User: The target is a bacterial SnoaL-like domain-containing protein.

Target sequence: MNIMYKLSVAGLGLVMSGIALAQPPRDLTAEEANRTLVLTFYDQFFNRHETAEAATVIANNYRQHNPEVPDGKAPFVDYFTGFFKDNPNSKAKVVRSATEGDLVYLHVHSTNGTNDRGQAVVDIFKVEKGKIVEHWDVIQDVPEQAANENTMF

Starting nanobody, numbered sequentially: QVQLQESGGGLVQPGGSLRLSCAASGFTISKYVMGWFRQAPGKEREFVAASNQGFGTTNYADSVKGRFTISTDNAKNTVYLQMNSLNSGDTAVYYCAARKPRLFGTTDESSYDYWGQGTQVTVSS

Predicted starting complex, target first:
């Protein structure tokens, strides 16, 4: 039987071409620690209104991306301390959360008392070395009328 | 009842100045975000300026920065818009607006709960 197939000599070149740079693996333990830190802070600050105690995890040089809010821990804490005094029924229910890298994402239903339809909020926090250092948000009022019955939450 | 009443509009030459006033009743302006919006003929209403006394901040549209100044007099429960270096692009109906205190704030027009009737500003050569 004369069937000895010739071997291809190009095999090693293809192996080298097939190696891509791998993304670093996610550190899921660190991400979960960041999520827990943010969720604990968020509940203590926005639901229990213990602003001074909760603010210990906010960096002094905290960077703010909400266009109405200045940078820094002090303006943030001072505003909400007054706000919660005037609005003791203010709540911010975290519906779901996600995290990747140093970012924690919260989907939130914010209300001020039982007659308030409230706001849908996405809060994004950056965590460095166990401190909240940066914040973004996206906010949409909950409308009276909707095209579906599924809610925004 | 909440009421916002604008005044001080009128006809002005290019480069001139006007001061708009908005007298508020039924609420305390220091606890609200007070804003000015404007609507030119055939255009959508646009943000001009806002004062958030809670944060001690003011915000301005890029088109008016350096020319317009929002200010307040809490004793008179009145918000002002000082408009300097006026040009034809500033011709519009100007509206005073108020937003209730909220946990999370936005500058978007839809977030404002109360509106005045408007005052006409006309800049003509």
């Amino acid at each position: 039987m004369n069937i000895m197939y010739k071997l291809s000599v190009a095999g090693l070149g293809l192996v080298m071409s097939g190696i891509a740079l791998a993304q670093p693996p996610r550190d899921l333990t660190a991400e979960e620690a960041n999520r827990t830190l943010v969720l604990t802070f968020y509940d203590q600050f926005f639901n229990r209104h213990e602003t001074a105690e909760a603010a210990t995890v906010i960096a002094n040089n905290y960077r703010q991306h909400n266009p109405e809010v200045p940078d820094g821990k002090a303006p943030f804490v001072d505003y909400f301390t007054g706000f919660f005094k005037d609005n003791p029924n203010s709540k911010a229910k975290v519906v779901r959360s996600a995290t990747e890298g140093d970012l924690v994402y919260l989907h939130v239903h914010s209300t001020n008392g039982t007659n308030d339809r409230g706001q849908a909020v996405v809060d994004i926090f950056k965590v460095e070395k166990g401190k909240i250092v940066e914040h973004w948000d996206v906010i949409q009022d909950v409308p009276e009328q909707a095209a579906n019955e599924n809610t925004m939450f | 009842q909440v009421q916002l009443q604008e005044s001080g509009g009128g006809l002005v030459q290019p480069g001139g100045s006007l001061r708009l006033s908005c007298a508020a009743s039924g609420f305390t302006i220091s606890k609200y975000v007070m804003g000015w919006f404007r609507q030119a003929p055939g255009k959508e209403r646009e943000f001009v300026a806002a004062s958030n006394q809670g944060f001690g901040t003011t915000n301005y549209a890029d088109s008016v920065k350096g020319r317009f100044t929002i200010s307040t007099d809490n004793a008179k429960n009145t918000v002002y818009l000082q408009m300097n270096s006026l040009n034809s692009g500033d011709t519009a109906v100007y509206y005073c607006a108020a937003r209730k205190p909220r946990l999370f704030g936005t500058t978007d027009e839809s977030s404002y709960d109360y509106w005045g009737q408007g005052t006409q500003v006309t800049v003509s050569s």

All structures and binding outcomes here are computed predictions, not measurements.

The first step changes binder phenylalanine 55 to leucine and serine 110 to lysine. Phe55, in CDR2, rests against target Val69, Pro70 and Tyr79; Ser110, in CDR3, grazes target Asp141. Does this variant hold on more tightly?

Model: Seemingly not; its predicted grip loosens greatly. No reliable pose emerges, so contacts cannot explain the drop. The starting nanobody remains the best design so far.

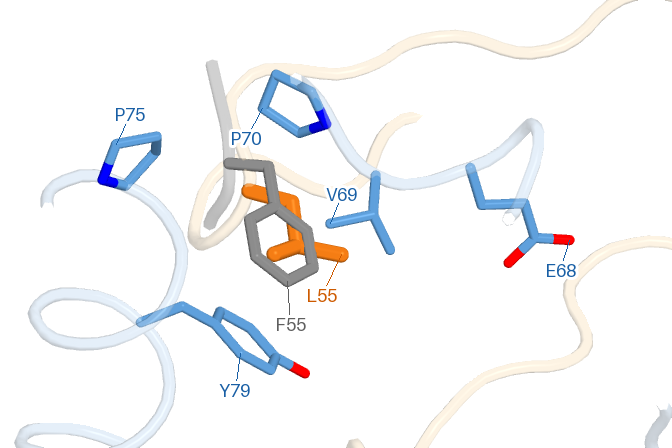
Phenylalanine 55 to leucine (old side chain gray, new orange), with target Val69, Pro70 and Tyr79 in blue. Here and below, any dashes link polar atoms that lie close in one sampled model; the text goes by what most predictions agree on, which may be fewer bonds.

User: Next come lysine 31 to isoleucine and glycine 105 to arginine. Lys31, in CDR1, forms a salt bridge with target Asp86; the backbone of Gly105, in CDR3, hydrogen-bonds to target Asn66. True or false: this variant would outperform the best design so far.

Model: False, it is predicted to underperform badly. Its placement is uncertain, and either substitution could be responsible.

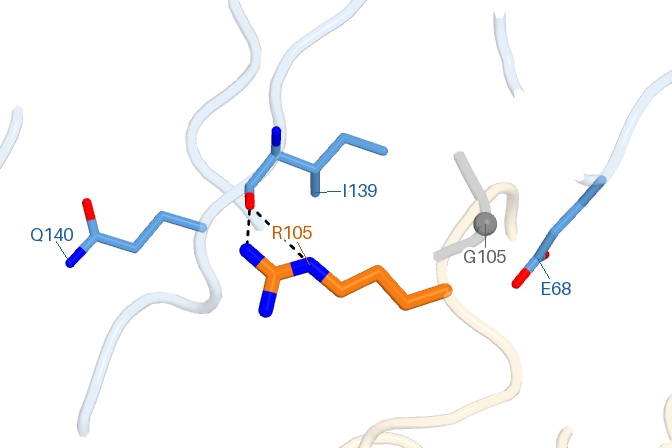
Glycine 105 to arginine, near target Glu68, Ile139 and Gln140.

User: What happens to affinity with lysine 31 to threonine and arginine 99 to tyrosine? Lys31 pairs with target Asp86, and Arg99, in CDR3, with target Glu68.

Model: Predicted affinity falls sharply, with no dependable pose. Removing two positive charges that face acidic target residues is a plausible cause.

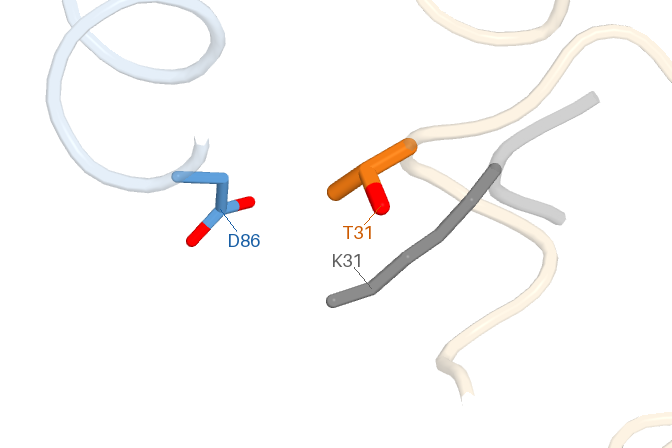
Lysine 31 to threonine, near target Asp86.

User: In CDR2, Phe55 covers target Val69, Pro70 and Tyr79, while Thr57 touches Pro70 and hydrogen-bonds to the target's Glu68 backbone. With phenylalanine 55 to glycine and threonine 57 to serine, should we expect improvement?

Model: No, expect a steep decline. Neither smaller residue keeps a lasting contact, and the binder shifts, gaining hydrogen bonds to target Asn87, Asn112 and Asn115 but losing the salt bridges to Asp86 and Glu68. The original pair probably helps hold the nanobody in position.

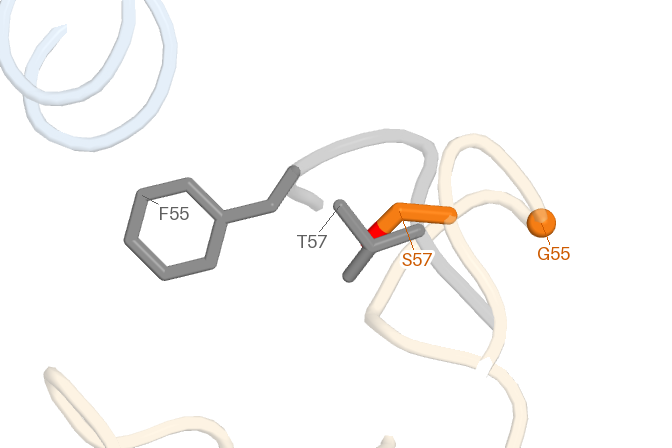
Phenylalanine 55 to glycine and threonine 57 to serine, with the old binder overlaid on the new pose.

User: In CDR3, take arginine 102 to glutamate and leucine 103 to phenylalanine. Arg102 pairs with target Asp141 and bonds through its backbone to Tyr79; Leu103 nestles among target Phe46, Phe80, Phe83 and Phe84. Is the hold tighter?

Model: Seemingly not; the modelled grip loosens. Glu102 lies near target Asp116, and Phe103 only brushes target Ser110 and Gln119. Binder Phe104 gains target Phe80 but leaves Ser110, Val121 and Asp123. Charge repulsion and extra bulk may both unsettle the loop.

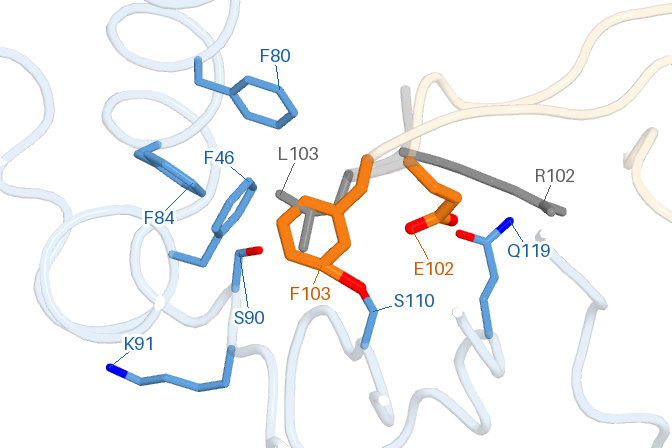
Leucine 103 to phenylalanine and arginine 102 to glutamate, with target Phe46, Phe80, Ser110 and Gln119.

User: Now lysine 31 to isoleucine and leucine 103 to valine, replacing the partners of target Asp86 and the phenylalanine cluster. True or false: this would outperform the best design so far.

Model: False, it is expected to underperform. Ile31 has no stable contact, Val103 reaches only target Phe46 and Phe80, and the bond to target Asn66 disappears. Lost charge and shorter reach could each contribute.

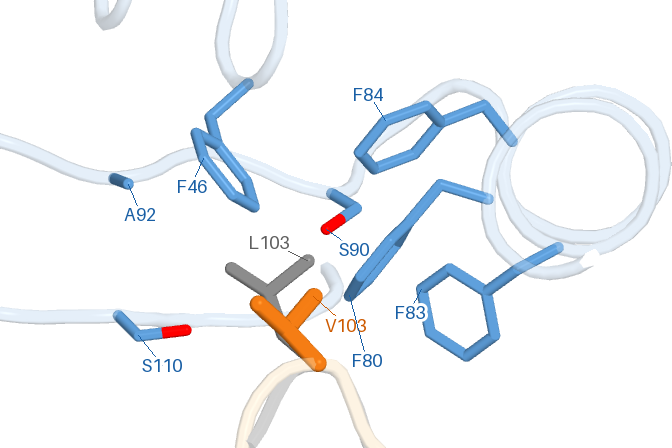
Leucine 103 to valine, with target Phe46, Phe80, Phe83 and Phe84.

User: Thr57 meets the target's Pro70 and Glu68 backbone, and Arg99 pairs with that glutamate's side chain. How does affinity respond to threonine 57 to methionine and arginine 99 to tyrosine?

Model: Computed affinity falls a long way. The pose is unresolved, but losing the hydroxyl and the charge probably removes two links to target Glu68.

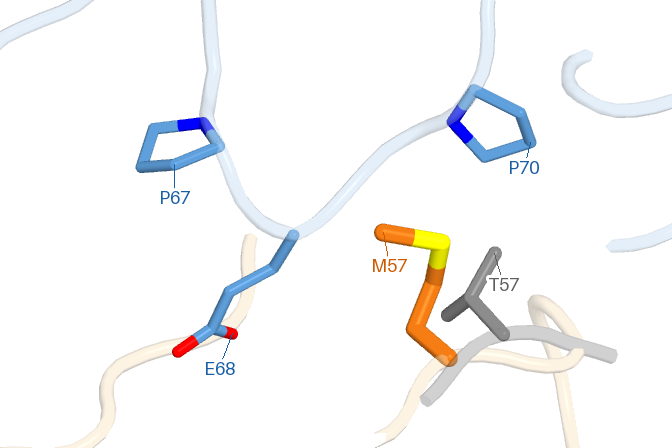
Threonine 57 to methionine, beside target Pro67, Glu68 and Pro70.

User: Gly105 bonds to target Asn66, and Ser111, also in CDR3, skims target Asp141. Should glycine 105 to arginine with serine 111 to tyrosine improve the binder?

Model: No, expect a large decline, with no trustworthy pose. Both Arg105 variants fare poorly, suggesting that a long cation fits badly here, though neither isolates it.

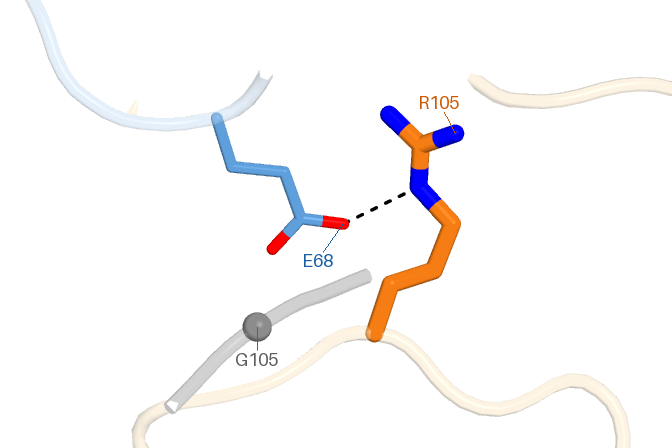
Glycine 105 to arginine, beside target Glu68.

User: This step combines phenylalanine 55 to leucine and leucine 103 to methionine. Phe55 lies on target Val69, Pro70 and Tyr79, and Leu103 in the phenylalanine cluster. Does the variant hold on more tightly?

Model: Seemingly not; its predicted grip weakens. Leu55 trades target Pro70 for Glu68, and Met103 touches target Phe46, Phe80 and Ala92. Binder Thr106 gains a bond to target Glu68 but leaves Ile139. Aromatic rings stack well on proline, so losing that pairing may matter.

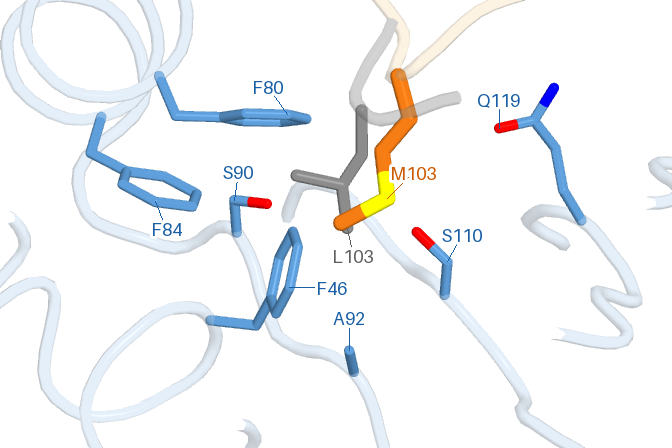
Leucine 103 to methionine, with target Phe46, Phe80 and Ala92.

User: Consider glycine 54 to valine with phenylalanine 55 to leucine. Gly54 just reaches target Tyr79, which Phe55 covers along with Val69 and Pro70. True or false: this would bind better.

Model: False, it is predicted to bind far worse, and no convincing pose appears. Every Leu55 variant trails, which points toward a need for the ring, although each has a second substitution.

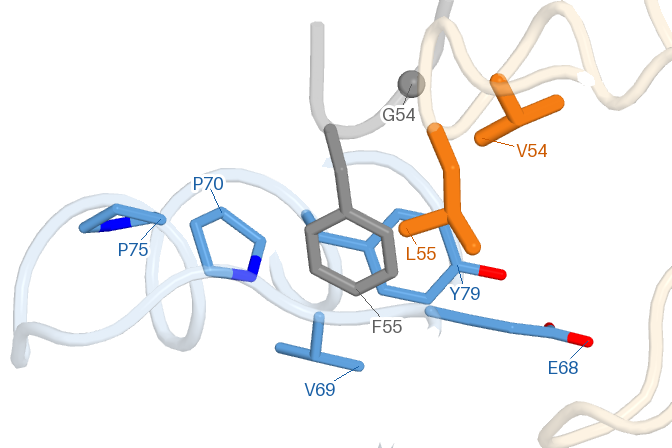
Phenylalanine 55 to leucine and glycine 54 to valine, near target Val69, Pro70 and Tyr79.

User: What happens to affinity with phenylalanine 55 to arginine and proline 101 to threonine? Phe55 occupies that same patch, and Pro101, in CDR3, leans on target Phe83.

Model: Predicted affinity drops steeply. Without a reliable pose, I can only infer that charge suits the nonpolar patch poorly, or that the loop misses proline's rigidity.

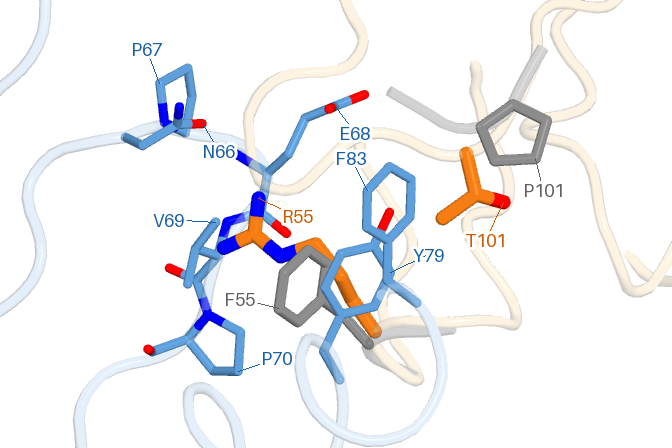
Phenylalanine 55 to arginine and proline 101 to threonine, overlaid on the earlier pose beside target Pro70, Tyr79 and Phe83.

User: Arg99 pairs with target Glu68, and Leu103 contacts the four target phenylalanines. Should we expect improvement from arginine 99 to threonine and leucine 103 to isoleucine?

Model: No, expect a decline. Thr99 finds no steady partner, Ile103 merely grazes target Glu68 and Gln119, and binder Phe104 leaves target Ser110, Val121 and Asp123. The missing salt bridge or isoleucine's branching near the backbone may displace the loop.

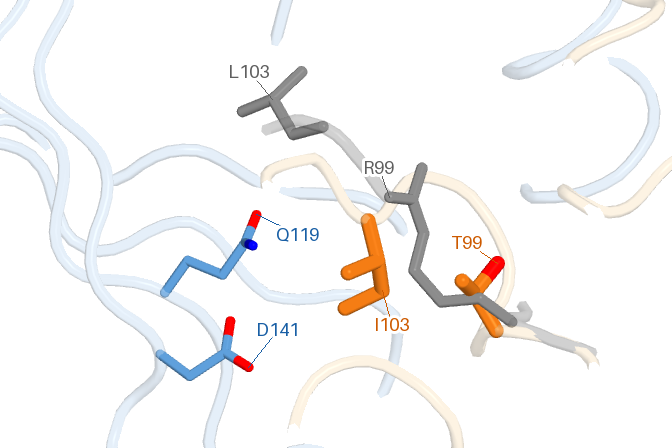
Leucine 103 to isoleucine and arginine 99 to threonine, with the old binder overlaid on the new pose near target Gln119 and Asp141.

User: Next are glycine 54 to arginine and phenylalanine 104 to asparagine. Gly54 brushes target Tyr79; Phe104 sits against target Phe46, Ser110, Val121, Asp123 and Ile139, its backbone bonded to Gln119. Is the hold tighter?

Model: Seemingly not; the computed grip is far looser. The placement is unclear, but small, polar asparagine probably cannot fill the ring's pocket, and Arg54 may also interfere.

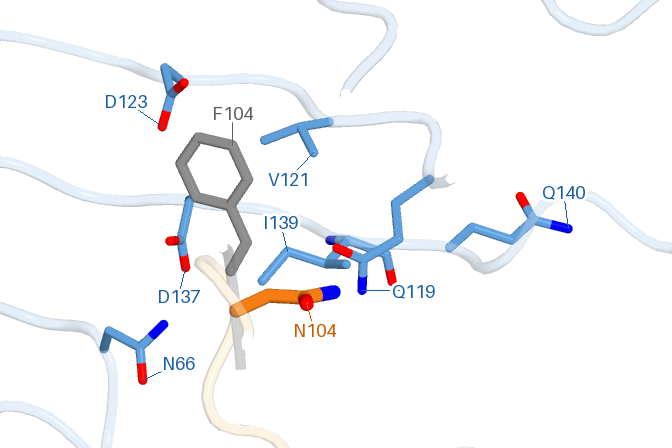
Phenylalanine 104 to asparagine, overlaid on the earlier pose among target Val121, Asp123 and Ile139.

User: Thr57 engages target Glu68 and Pro70, and Thr106, in CDR3, touches target Ile139. True or false: threonine 57 to leucine with threonine 106 to serine would outperform the best design so far.

Model: False, it is expected to fall far behind. There is no credible pose to inspect, though leucine lacks threonine's hydrogen-bonding hydroxyl and serine lacks its methyl.

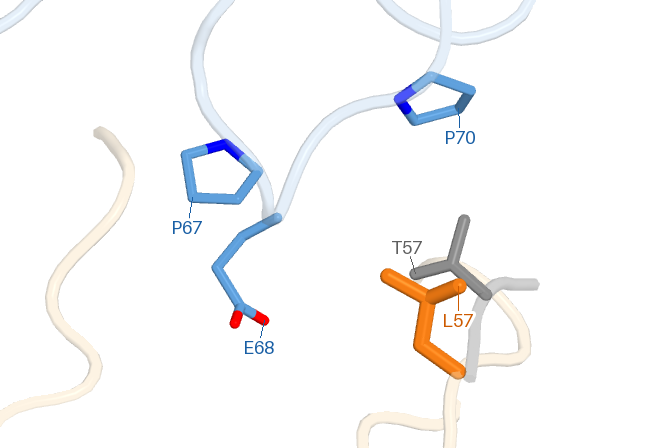
Threonine 57 to leucine, beside target Pro67, Glu68 and Pro70.

User: What do leucine 103 to serine and phenylalanine 104 to tyrosine do to affinity? Leu103 occupies the target's phenylalanine cluster, and Phe104 the neighboring pocket.

Model: Predicted affinity holds about steady, so the starting design stays. Ser103 touches only target Phe80, while Tyr104 contacts target Val121 and Ile139 and hydrogen-bonds to Asp123. That bond may offset the lost packing.

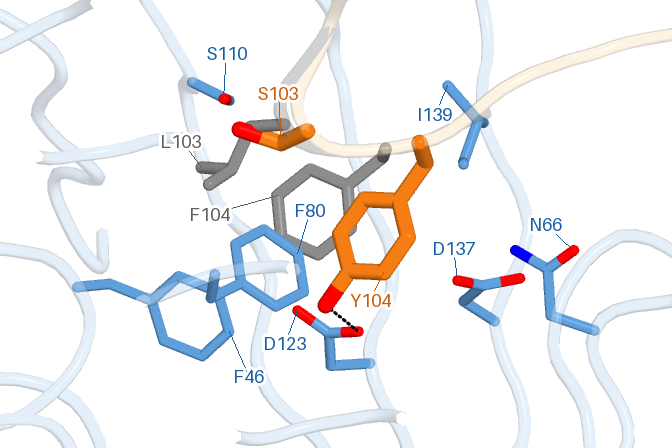
Phenylalanine 104 to tyrosine and leucine 103 to serine, with target Phe80, Asp123 and Ile139.

User: Asn59, in CDR2, lightly touches target Pro67 and Glu68, and Leu103 sits in the cluster. With asparagine 59 to valine and leucine 103 to methionine, should the binder improve?

Model: Yes, improvement is expected, making this the best design so far. Val59 rests on target Glu68, which gains a hydrogen bond from binder Asn52. Met103 reaches target Phe46, Phe80, Phe83 and Ala92. Flexible methionine may suit the cluster, but it also appears in a weaker variant with Leu55, so the credit could belong to Val59.

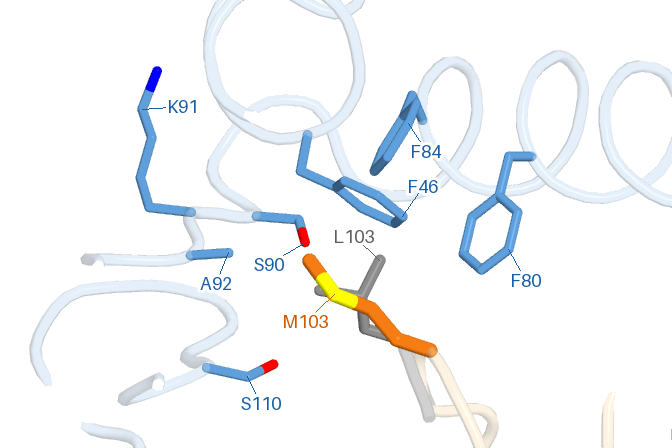
Leucine 103 to methionine, among target Phe46, Phe80 and Ala92.

User: On that design, take glycine 56 to aspartate and glycine 105 to histidine. Gly56, in CDR2, has no stable contact; Gly105 now only skims target Asn66, Glu68 and Ile139. Does this hold on more tightly?

Model: Seemingly yes; the predicted grip tightens, and both substitutions carry forward. His105 lies against target Glu68 and hydrogen-bonds to Tyr79 and, through its backbone, Asn66. Asp56 makes no lasting contact, so histidine's compact polar ring is the likelier contributor, though it is not tested alone.

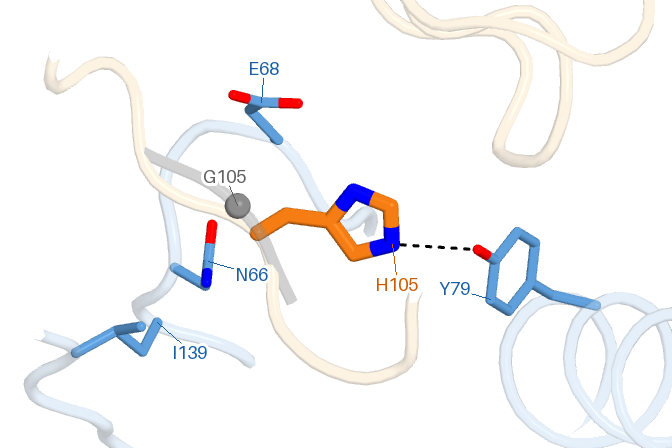
Glycine 105 to histidine, with target Asn66, Glu68, Tyr79 and Ile139.

User: Now add aspartate 108 to arginine and tyrosine 112 to phenylalanine, at CDR3 positions without steady target contacts. True or false: this would outperform the best design so far.

Model: True, it is predicted to outperform it, and both are kept. Arg108 grazes target Ile139, and Phe112 has no regular partner. The backbones of binder Thr106 and Ser111 gain hydrogen bonds to target Glu68 and Asp141, respectively. Direct contacts explain little; the loop may simply settle better.

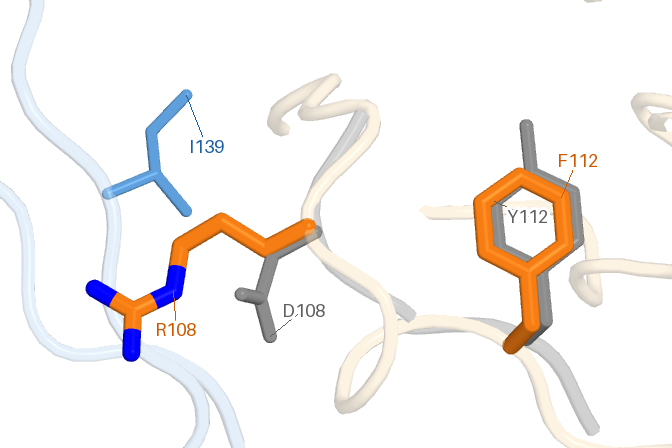
Aspartate 108 to arginine and tyrosine 112 to phenylalanine, with target Ile139.

User: Which design is best overall?

Model: The one carrying Asp56, Val59, Met103, His105, Arg108 and Phe112. It is predicted to bind far better than the start, with a confidently modelled interface.

Final sequence: QVQLQESGGGLVQPGGSLRLSCAASGFTISKYVMGWFRQAPGKEREFVAASNQGFDTTVYADSVKGRFTISTDNAKNTVYLQMNSLNSGDTAVYYCAARKPRMFHTTRESSFDYWGQGTQVTVSS

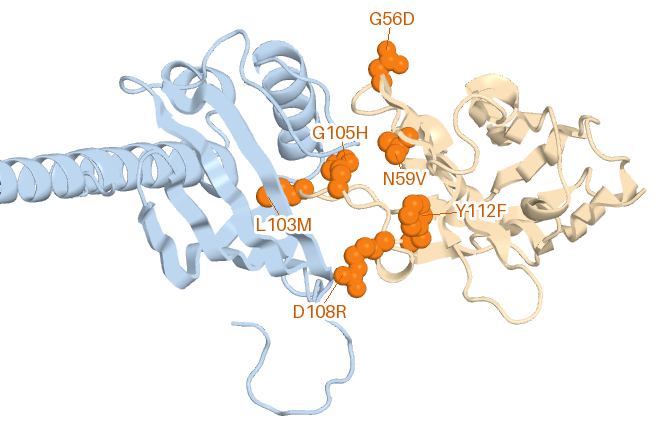
The whole final complex, with the target pale blue, the binder pale orange and the substituted side chains as orange spheres.

User: What does this target want from a binder?

Model: The predictions favor a hydrophobic CDR3 tip: methionine or leucine at binder position 103 for the target's phenylalanine cluster, and an aromatic ring at 104 against target Val121 and Ile139. Alongside, they favor Pro101 against target Phe83, positive Arg102 opposite target Asp141, and hydrogen-bonding His105 beside target Asn66 and Tyr79.

On the target loop from Pro67 to Pro70, they favor the binder's aromatic Phe55, hydroxyl-bearing Thr57 and small, nonpolar Val59, with Asn52 and Arg99 engaging target Glu68.

Because substitutions come in pairs, individual preferences remain inferences. Still, the predictions argue against removing the ring at binder position 55 or 104, replacing Thr57, placing arginine at 105, or giving up the positive charges at 31, 99 and 102.